Side-chain replacements in a minibinder against D,D-heptose 1,7-bisphosphate phosphatase

The surface we are looking at is a patch of loops and helices on bacterial D,D-heptose 1,7-bisphosphate phosphatase, where arginines and lysines lie among prolines and aromatic rings. A helical minibinder of 93 residues covers it. Every structure and outcome here comes from computation, and none from experiment.

Here is the target: MSTERKAIFLDRDGVINQEINYLHKIEDFKFTDNCISALKLLQSAGYSLFIVTNQAGIGRGYYSESDFHNLMNWLDTELAKHGVNITDIEFCPHHPTGATGIYKRYCTCRKPKPGMLLNLIGKHDVDVSKSFMVGDKFSDLEAAEAAGIEKCILVKTGHAFRTENTPSRWQIFDSLFSFAQKLNQDS

And here is the starting binder: NRIIKIIEELEESIKKLKSGEGNKAEIYEDIAFKFKELVDSASSGDSADIAIELYKEIRKAFKDIDDLEDMYDYLDGEDRKEFREAFEEAESQ

Here is the predicted structure of the unmutated complex.
Amino acid sequence: MSTERKAIFLDRDGVINQEINYLHKIEDFKFTDNCISALKLLQSAGYSLFIVTNQAGIGRGYYSESDFHNLMNWLDTELAKHGVNITDIEFCPHHPTGATGIYKRYCTCRKPKPGMLLNLIGKHDVDVSKSFMVGDKFSDLEAAEAAGIEKCILVKTGHAFRTENTPSRWQIFDSLFSFAQKLNQDS
Amino acid sequence: NRIIKIIEELEESIKKLKSGEGNKAEIYEDIAFKFKELVDSASSGDSADIAIELYKEIRKAFKDIDDLEDMYDYLDGEDRKEFREAFEEAESQ
Repeated sequence: MSTERKAIFLDRDGVINQEINYLHKIEDFKFTDNCISALKLLQSAGYSLFIVTNQAGIGRGYYSESDFHNLMNWLDTELAKHGVNITDIEFCPHHPTGATGIYKRYCTCRKPKPGMLLNLIGKHDVDVSKSFMVGDKFSDLEAAEAAGIEKCILVKTGHAFRTENTPSRWQIFDSLFSFAQKLNQDS
Repeated sequence: NRIIKIIEELEESIKKLKSGEGNKAEIYEDIAFKFKELVDSASSGDSADIAIELYKEIRKAFKDIDDLEDMYDYLDGEDRKEFREAFEEAESQ
């Protein structure tokens, strides 16, 4: 049997970058506090890093797929300067009611549906039992659970949520960095 | 017939919510998106009575299972705004 990889699946907005709604310009991109250090810790612990992001702004016509790819190519370059490698990226440009044209649909990829995660798990032979999802929204974590990922991490750096109403099965951290520190200490 | 299909799917989503069956974020999004589509369709003039009747069912379902604020924790920014506006528009009928 081949050795399956362990992964950290990451939402982008509110986890990697500060949430500004419909971020698509390089000049507007700001990392969340200590994000690069967090990614280095996770990578050093032997995890492959993946980005899984809803990008409904594309379907809504606010920016293009080309704008998204330009930003992500820049992000790859910036992370590489710090020795961080993102193994792969999945995005969903669709929205069933707010989009136009080919993007207006009920798809299987938009979180909380698991399609983007299932693609990455299959493509990269990921061991879900050893893998995490880190998100700032309940829909991120439910997508992960639907894909068979039980280790779900909710961070406070993005979308506001009421902590007293979160399911107890999800671990809550102040940030990606505080999660990465904890994971590194326990390994 | 598209409106009838939306109504059937929306009623199915409400049943799932009441039973506790299924993924809560997916169910809430299904309800929000399908309700917005219904209200948009009814605003075109042909299905106002159907939209009003279904609004009453949705309102009753949320009273029975949880308030709208639980749903708002699951919807993000623009999705939440759009559902709130559609819900208030239907409520004003």

The binder's second helix runs past the target's His95, Pro96, Arg110 and Pro112. Its fourth helix meets the target's Phe138 and Arg162, and its fifth faces the target's Tyr22, Arg60 and Tyr62. Each round starts from the best design so far, which we call the incumbent, and is compared with it.

1. We begin with Glu26Tyr and Asp73Leu, in the second and fourth helices. The old residues form salt bridges with the target's Lys113 and Arg162, respectively. The pair ranks better and becomes the incumbent. Tyr26 lies against the target's Pro112 and Lys113, and Leu73 against its Phe138 and Phe161, although backbone hydrogen bonds to its Glu142 are lost. Burying nonpolar surface may outweigh those salt bridges, but we cannot credit either replacement alone.

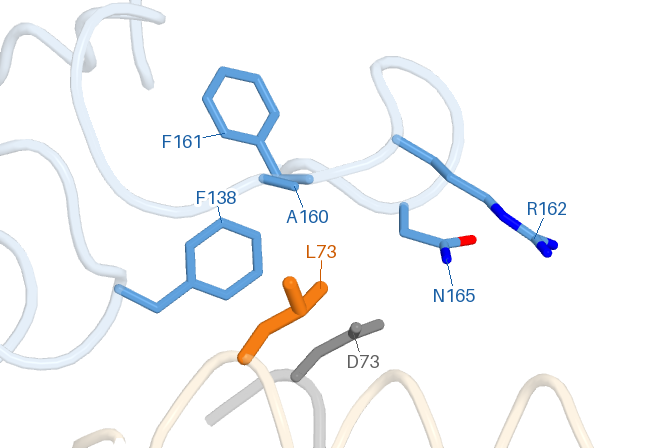
Asp73Leu, with the old side chain gray, the new one orange, and target residues including Phe138, Phe161 and Arg162 blue. Here and below, any dashes link polar atoms that lie close in one sampled model; the text follows the consensus of the predictions, so the two can differ.

2. Next come Asn23His and Phe33Lys. Asn23, in a loop, has no steady partner, while Phe33, in the second helix, rests on the target's His95, Pro96 and Arg110. The variant ranks far worse and cannot be placed reliably on the target. Lysine probably sacrifices ring packing and brings positive charge near an arginine, though the histidine may contribute too.

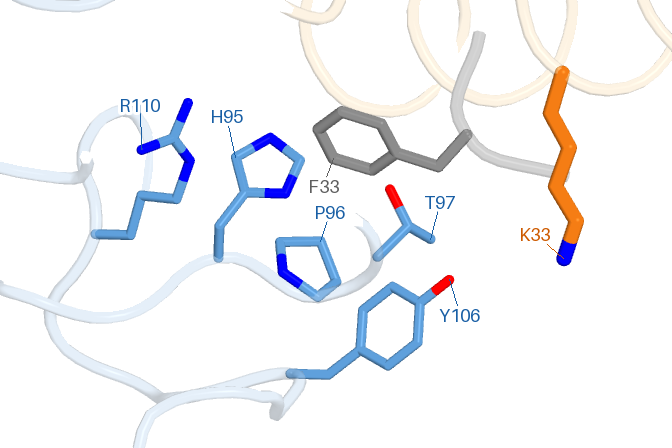
Phe33Lys beside the target's His95, Pro96 and Arg110.

3. Now take Glu29Gln with Phe33Tyr, both in the second helix. Glu29 forms a salt bridge with the target's Arg110 and touches its Pro112, next to where Phe33 meets its His95 and Pro96. This combination is expected to reduce affinity, so the incumbent stays. No dependable pose emerges, and the cost could lie in the lost charge, the added hydroxyl or both.

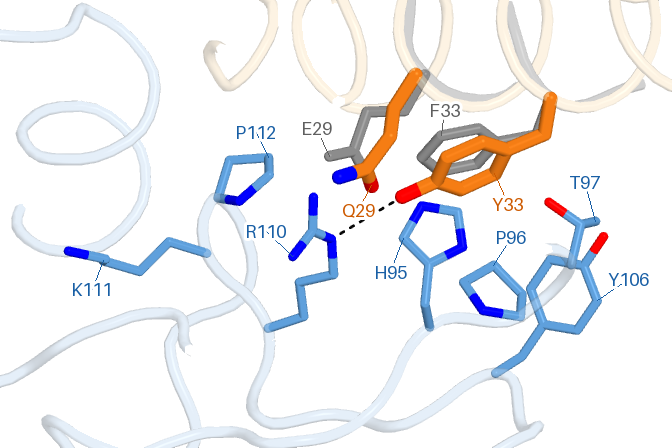
Phe33Tyr and Glu29Gln with the target's His95, Pro96, Arg110 and Pro112.

4. In the fifth helix we have Glu78Met and Glu82Trp. Both glutamates pair with the target's Arg60, and Glu78 also hydrogen bonds to its Tyr22 and Tyr62. The replacements are predicted to diminish binding sharply. The pose is uncertain, but nonpolar side chains would presumably leave these polar groups short of partners.

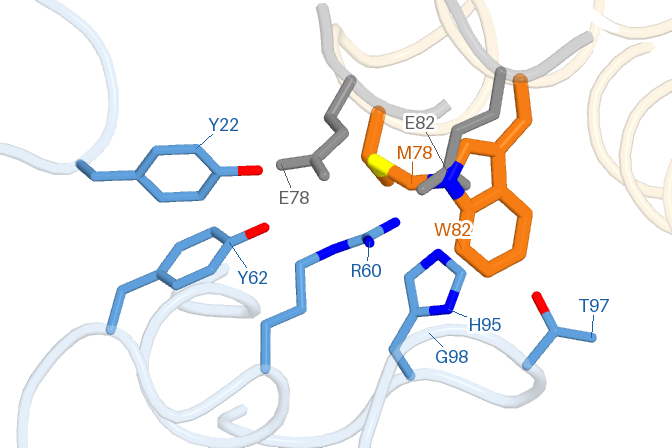
Glu78Met and Glu82Trp, laid onto the earlier pose, near the target's Tyr22, Arg60 and Tyr62.

5. Ala25Gln and Glu29Asp return us to the second helix. Ala25 sits against the target's Pro112 and Glu142, and Glu29 reaches its Arg110. The result ranks far worse, with no trustworthy placement. Glutamine may crowd a tight spot, or the shorter aspartate may fail to reach the arginine.

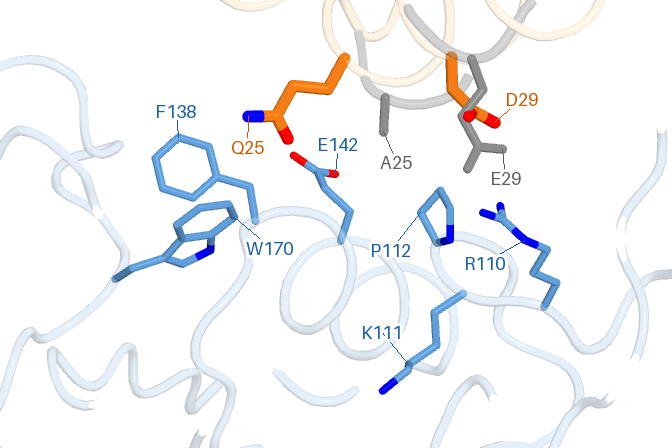
Glu29Asp and Ala25Gln, laid onto the earlier pose, near the target's Arg110, Pro112 and Glu142.

6. Glu78Leu comes alone, replacing the acid that engages the target's Tyr22, Arg60 and Tyr62. It is expected to reduce affinity greatly, and the modelled complex is too uncertain to read. Leucine's side chain offers neither charge nor hydrogen bonds, which suggests that this site depends on polar contacts.

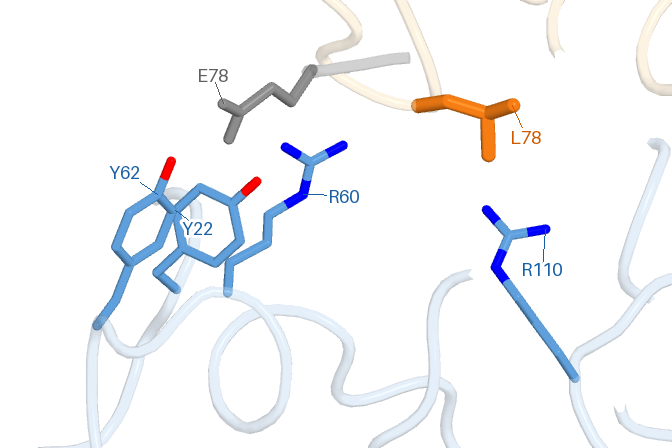
Glu78Leu, laid onto the earlier pose, among the target's Tyr22, Arg60 and Tyr62.

7. Consider Glu37Ile and Asp66Arg, in the second and fourth helices. Glu37 only grazes the target's Thr97, as Asp66 does its Arg162. This design ranks far worse and has no clear pose. Such light contacts hardly explain the drop, although Arg66 might repel the target's arginine.

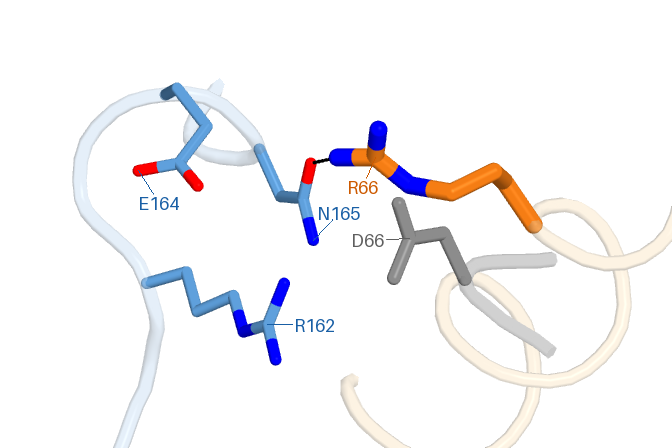
Asp66Arg near the target's Arg162, Glu164 and Asn165.

8. This round combines Ala25Gly and Glu78Asp. Ala25 touches the target's Pro112 and Glu142, and Glu78 its Tyr22, Arg60 and Tyr62. Together they are predicted to boost binding, and both are carried forward. Gly25 only brushes its neighbours, while Asp78 keeps the salt bridge and the hydrogen bond to the target's Tyr22. Elsewhere, the binder's Asp70 and the backbone of Leu73 gain hydrogen bonds to the target's Asn165 and His159. Either smaller residue may let the binder settle differently.

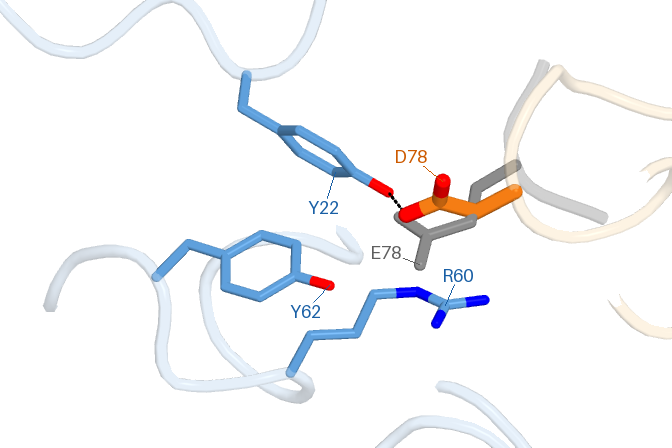
Glu78Asp with the target's Tyr22, Arg60 and Tyr62.

9. We turn to Arg2Ala and Phe33Trp. Arg2, in the first helix, just reaches the target's Tyr106, and Phe33 covers its His95 and Pro96. The variant ranks far worse, and its position on the target is unresolved. Tryptophan may be too bulky here, but we cannot separate that from losing the arginine.

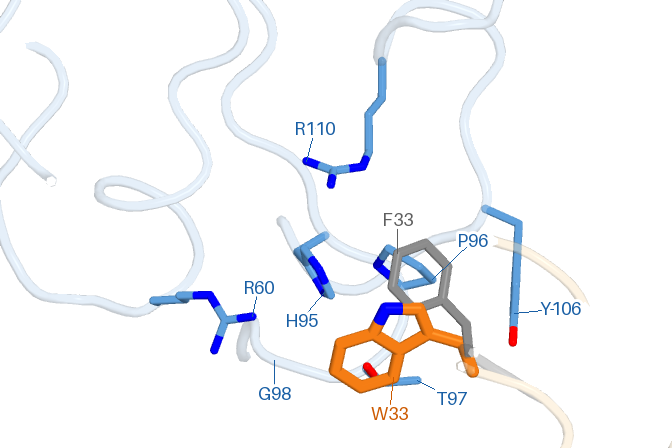
Phe33Trp, laid onto the earlier pose, near the target's His95, Pro96 and Tyr106.

10. What about Tyr26Phe with Asp78Ala? Tyr26 lies on the target's Pro112 and Lys113, and Asp78 engages its Tyr22 and Arg60. The pair is predicted to diminish binding. Phe26 preserves the packing, whereas Ala78 scarcely reaches its partners. The missing carboxylate is the likelier cause, although the tyrosine's hydroxyl may also count.

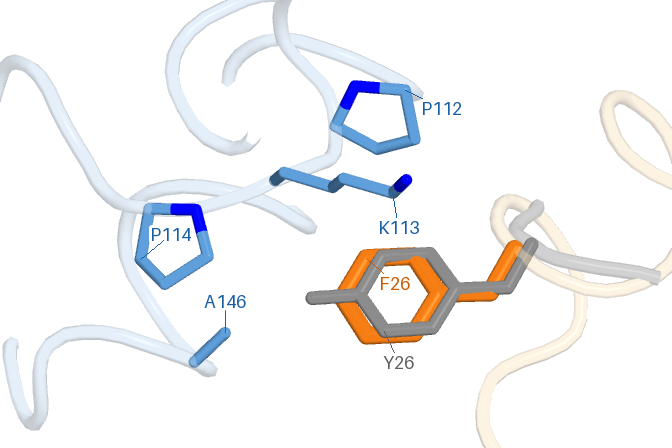
Tyr26Phe against the target's Pro112 and Lys113.

11. Asn23Thr changes a loop residue that lightly touches the target's Glu142. It is expected to enhance affinity and joins the incumbent. Thr23 packs against that glutamate, and the binder's Glu37 now rests on the target's Thr97. The compact, branched threonine probably fits this edge of the interface more closely.

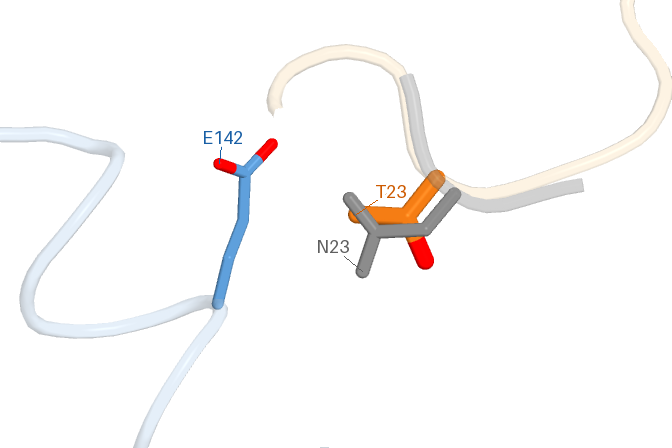
Asn23Thr beside the target's Glu142.

12. Phe33Tyr, by itself, adds a hydroxyl to the ring on the target's His95 and Pro96. It ranks far worse. Tyr33 gains a hydrogen bond to that histidine, but the binder's Tyr26 and Glu29 lose contacts with the target's Pro112, and Lys34 leaves the target's Tyr106. Making room for the hydroxyl seems to disturb the second helix.

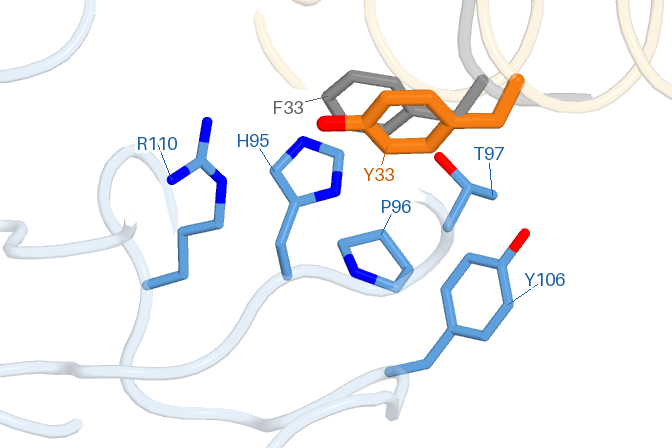
Phe33Tyr with the target's His95, Pro96 and Thr97.

13. Asp40Ala and Phe87Met alter residues in the second and fifth helices that make no lasting contact with the target. They are predicted to diminish binding greatly. Neither new residue engages the target, and the binder's Lys36 gains packing on the target's Thr97. The contacts do not explain this result; the binder's own fold might be affected.

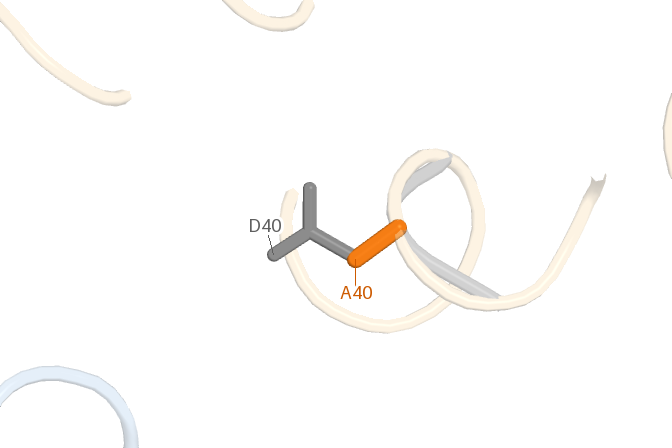
Asp40Ala, with no target residue close enough to be drawn.

14. Here Glu29Gln stands alone, at the residue that meets the target's Arg110 and Pro112. The variant ranks far worse. Gln29 keeps the proline contact but loses the salt bridge. The binder's Asp76 pairs with that arginine instead, while Asp70 lets go of the target's Arg162 and Asn165. Since the side chains are similar in size, charge is probably what matters.

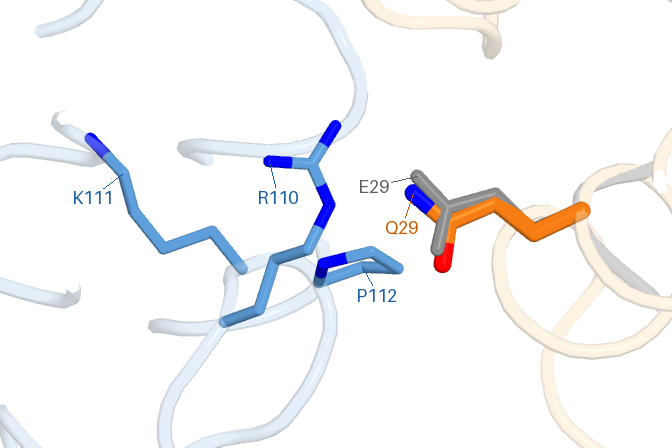
Glu29Gln near the target's Arg110, Lys111 and Pro112.

15. Glu29Gln and Phe33Tyr now recur on the current incumbent, changing the acid at the target's Arg110 and the ring on its His95 and Pro96. The combination ranks worse. Gln29 hydrogen bonds to the backbone of the target's Lys111, and Tyr33 to its Arg110. These bonds may explain why the setback is milder than with either replacement alone.

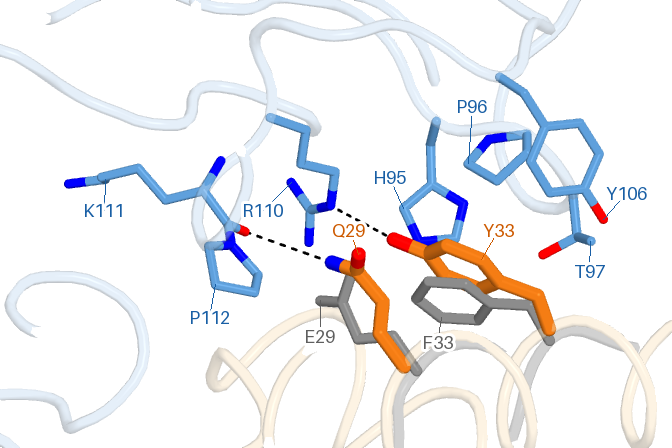
Phe33Tyr and Glu29Gln with the target's His95, Pro96, Arg110 and Lys111.

16. Glu82Asp shortens a fifth-helix acid that pairs with the target's Arg60. This is expected to reduce affinity substantially. Asp82 has no steady partner, and the binder's Asp70 again loses the target's Arg162 and Asn165. The charge is unchanged, so reach seems to be important.

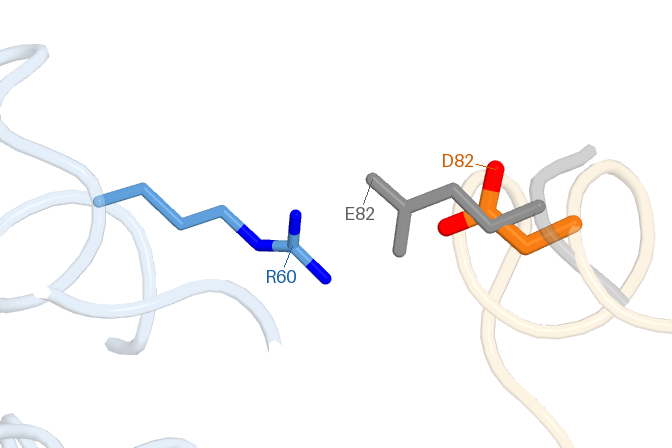
Glu82Asp and the target's Arg60.

17. Now Glu29Gln is joined by Gly77Pro. Glu29 bridges to the target's Arg110, while Gly77, in the loop before the fifth helix, has no regular contact. The design ranks far worse. Gln29 again lacks the salt bridge, and Pro77 merely skims the target's Asn21 and Lys137. The lost charge could be enough to explain this, leaving the proline's own effect unknown.

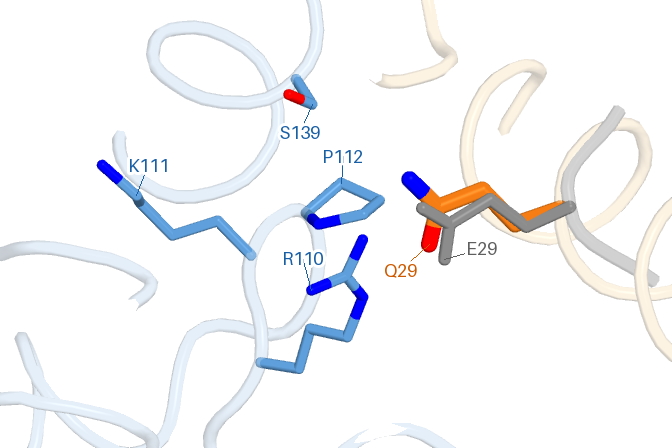
Glu29Gln beside the target's Arg110, Pro112 and Ser139.

18. Take Lys36Val with Glu82Asp. Lys36, in the second helix, has no steady partner, and Glu82 pairs with the target's Arg60. The replacements are predicted to diminish binding markedly. Val36 grazes the target's Thr97, and this time Asp82 keeps the salt bridge, but the binder's Tyr26, Glu37 and Asp70 lose contacts. Perhaps the shorter acid reaches only at the expense of fit elsewhere, though valine may share the blame.

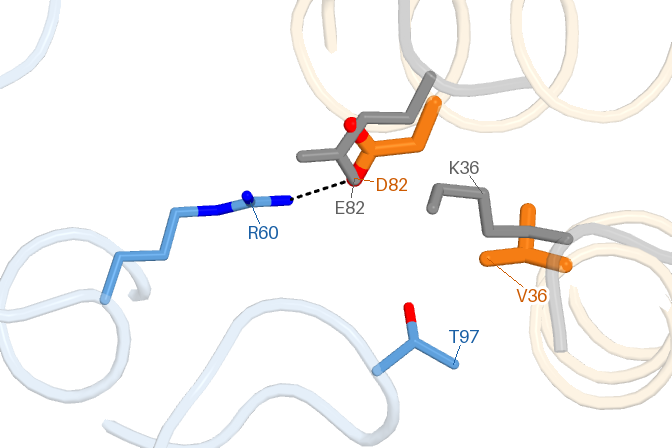
Glu82Asp and Lys36Val with the target's Arg60 and Thr97.

The best design overall is the incumbent from round 11, carrying Asn23Thr, Ala25Gly, Glu26Tyr, Asp73Leu and Glu78Asp. It ranks far better than the start, and its interface is predicted with confidence.

Here is its sequence: NRIIKIIEELEESIKKLKSGEGTKGYIYEDIAFKFKELVDSASSGDSADIAIELYKEIRKAFKDIDDLEDMYLYLDGDDRKEFREAFEEAESQ

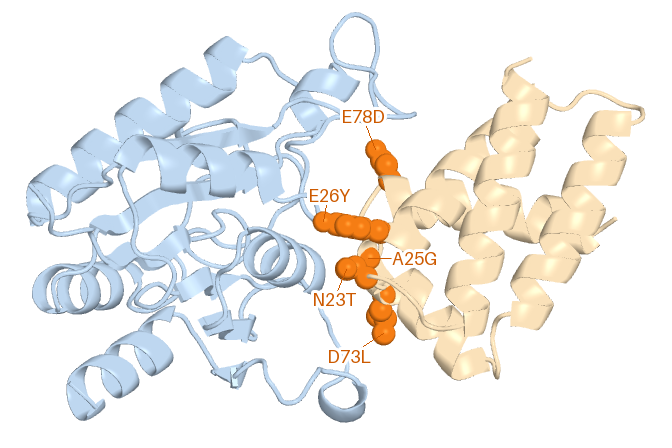
The final complex, with the target pale blue, the binder pale orange, and the side chains that differ from the start as orange spheres.

So what does this target want? The predictions favor acids of suitable length facing its arginines. On the binder, that means glutamate at 29 for the target's Arg110, and glutamate at 82 with an acid at 78, aspartate in the best design, for its Arg60. The binder's Asp70, Asp76 and Asp79 also form modelled salt bridges, and its Tyr74 lies on the target's Phe138, but these positions are never varied.

Around those charges, the predictions favor close packing. Phenylalanine at binder position 33 suits the target's His95 and Pro96, and threonine at 23 suits its Glu142. Tyrosine at 26 with leucine at 73, and glycine at 25 with aspartate at 78, are supported only as pairs.

The predictions argue against neutralizing the acids at binder positions 29 and 78, shortening the one at 82, or adding a hydroxyl at 33. Lysine or tryptophan at 33, glutamine at 25 and aspartate at 29 also look unfavorable, though each is seen only alongside another replacement. A new hydrogen bond can accompany a predicted loss of affinity, so we should judge each side chain by what happens across the whole interface.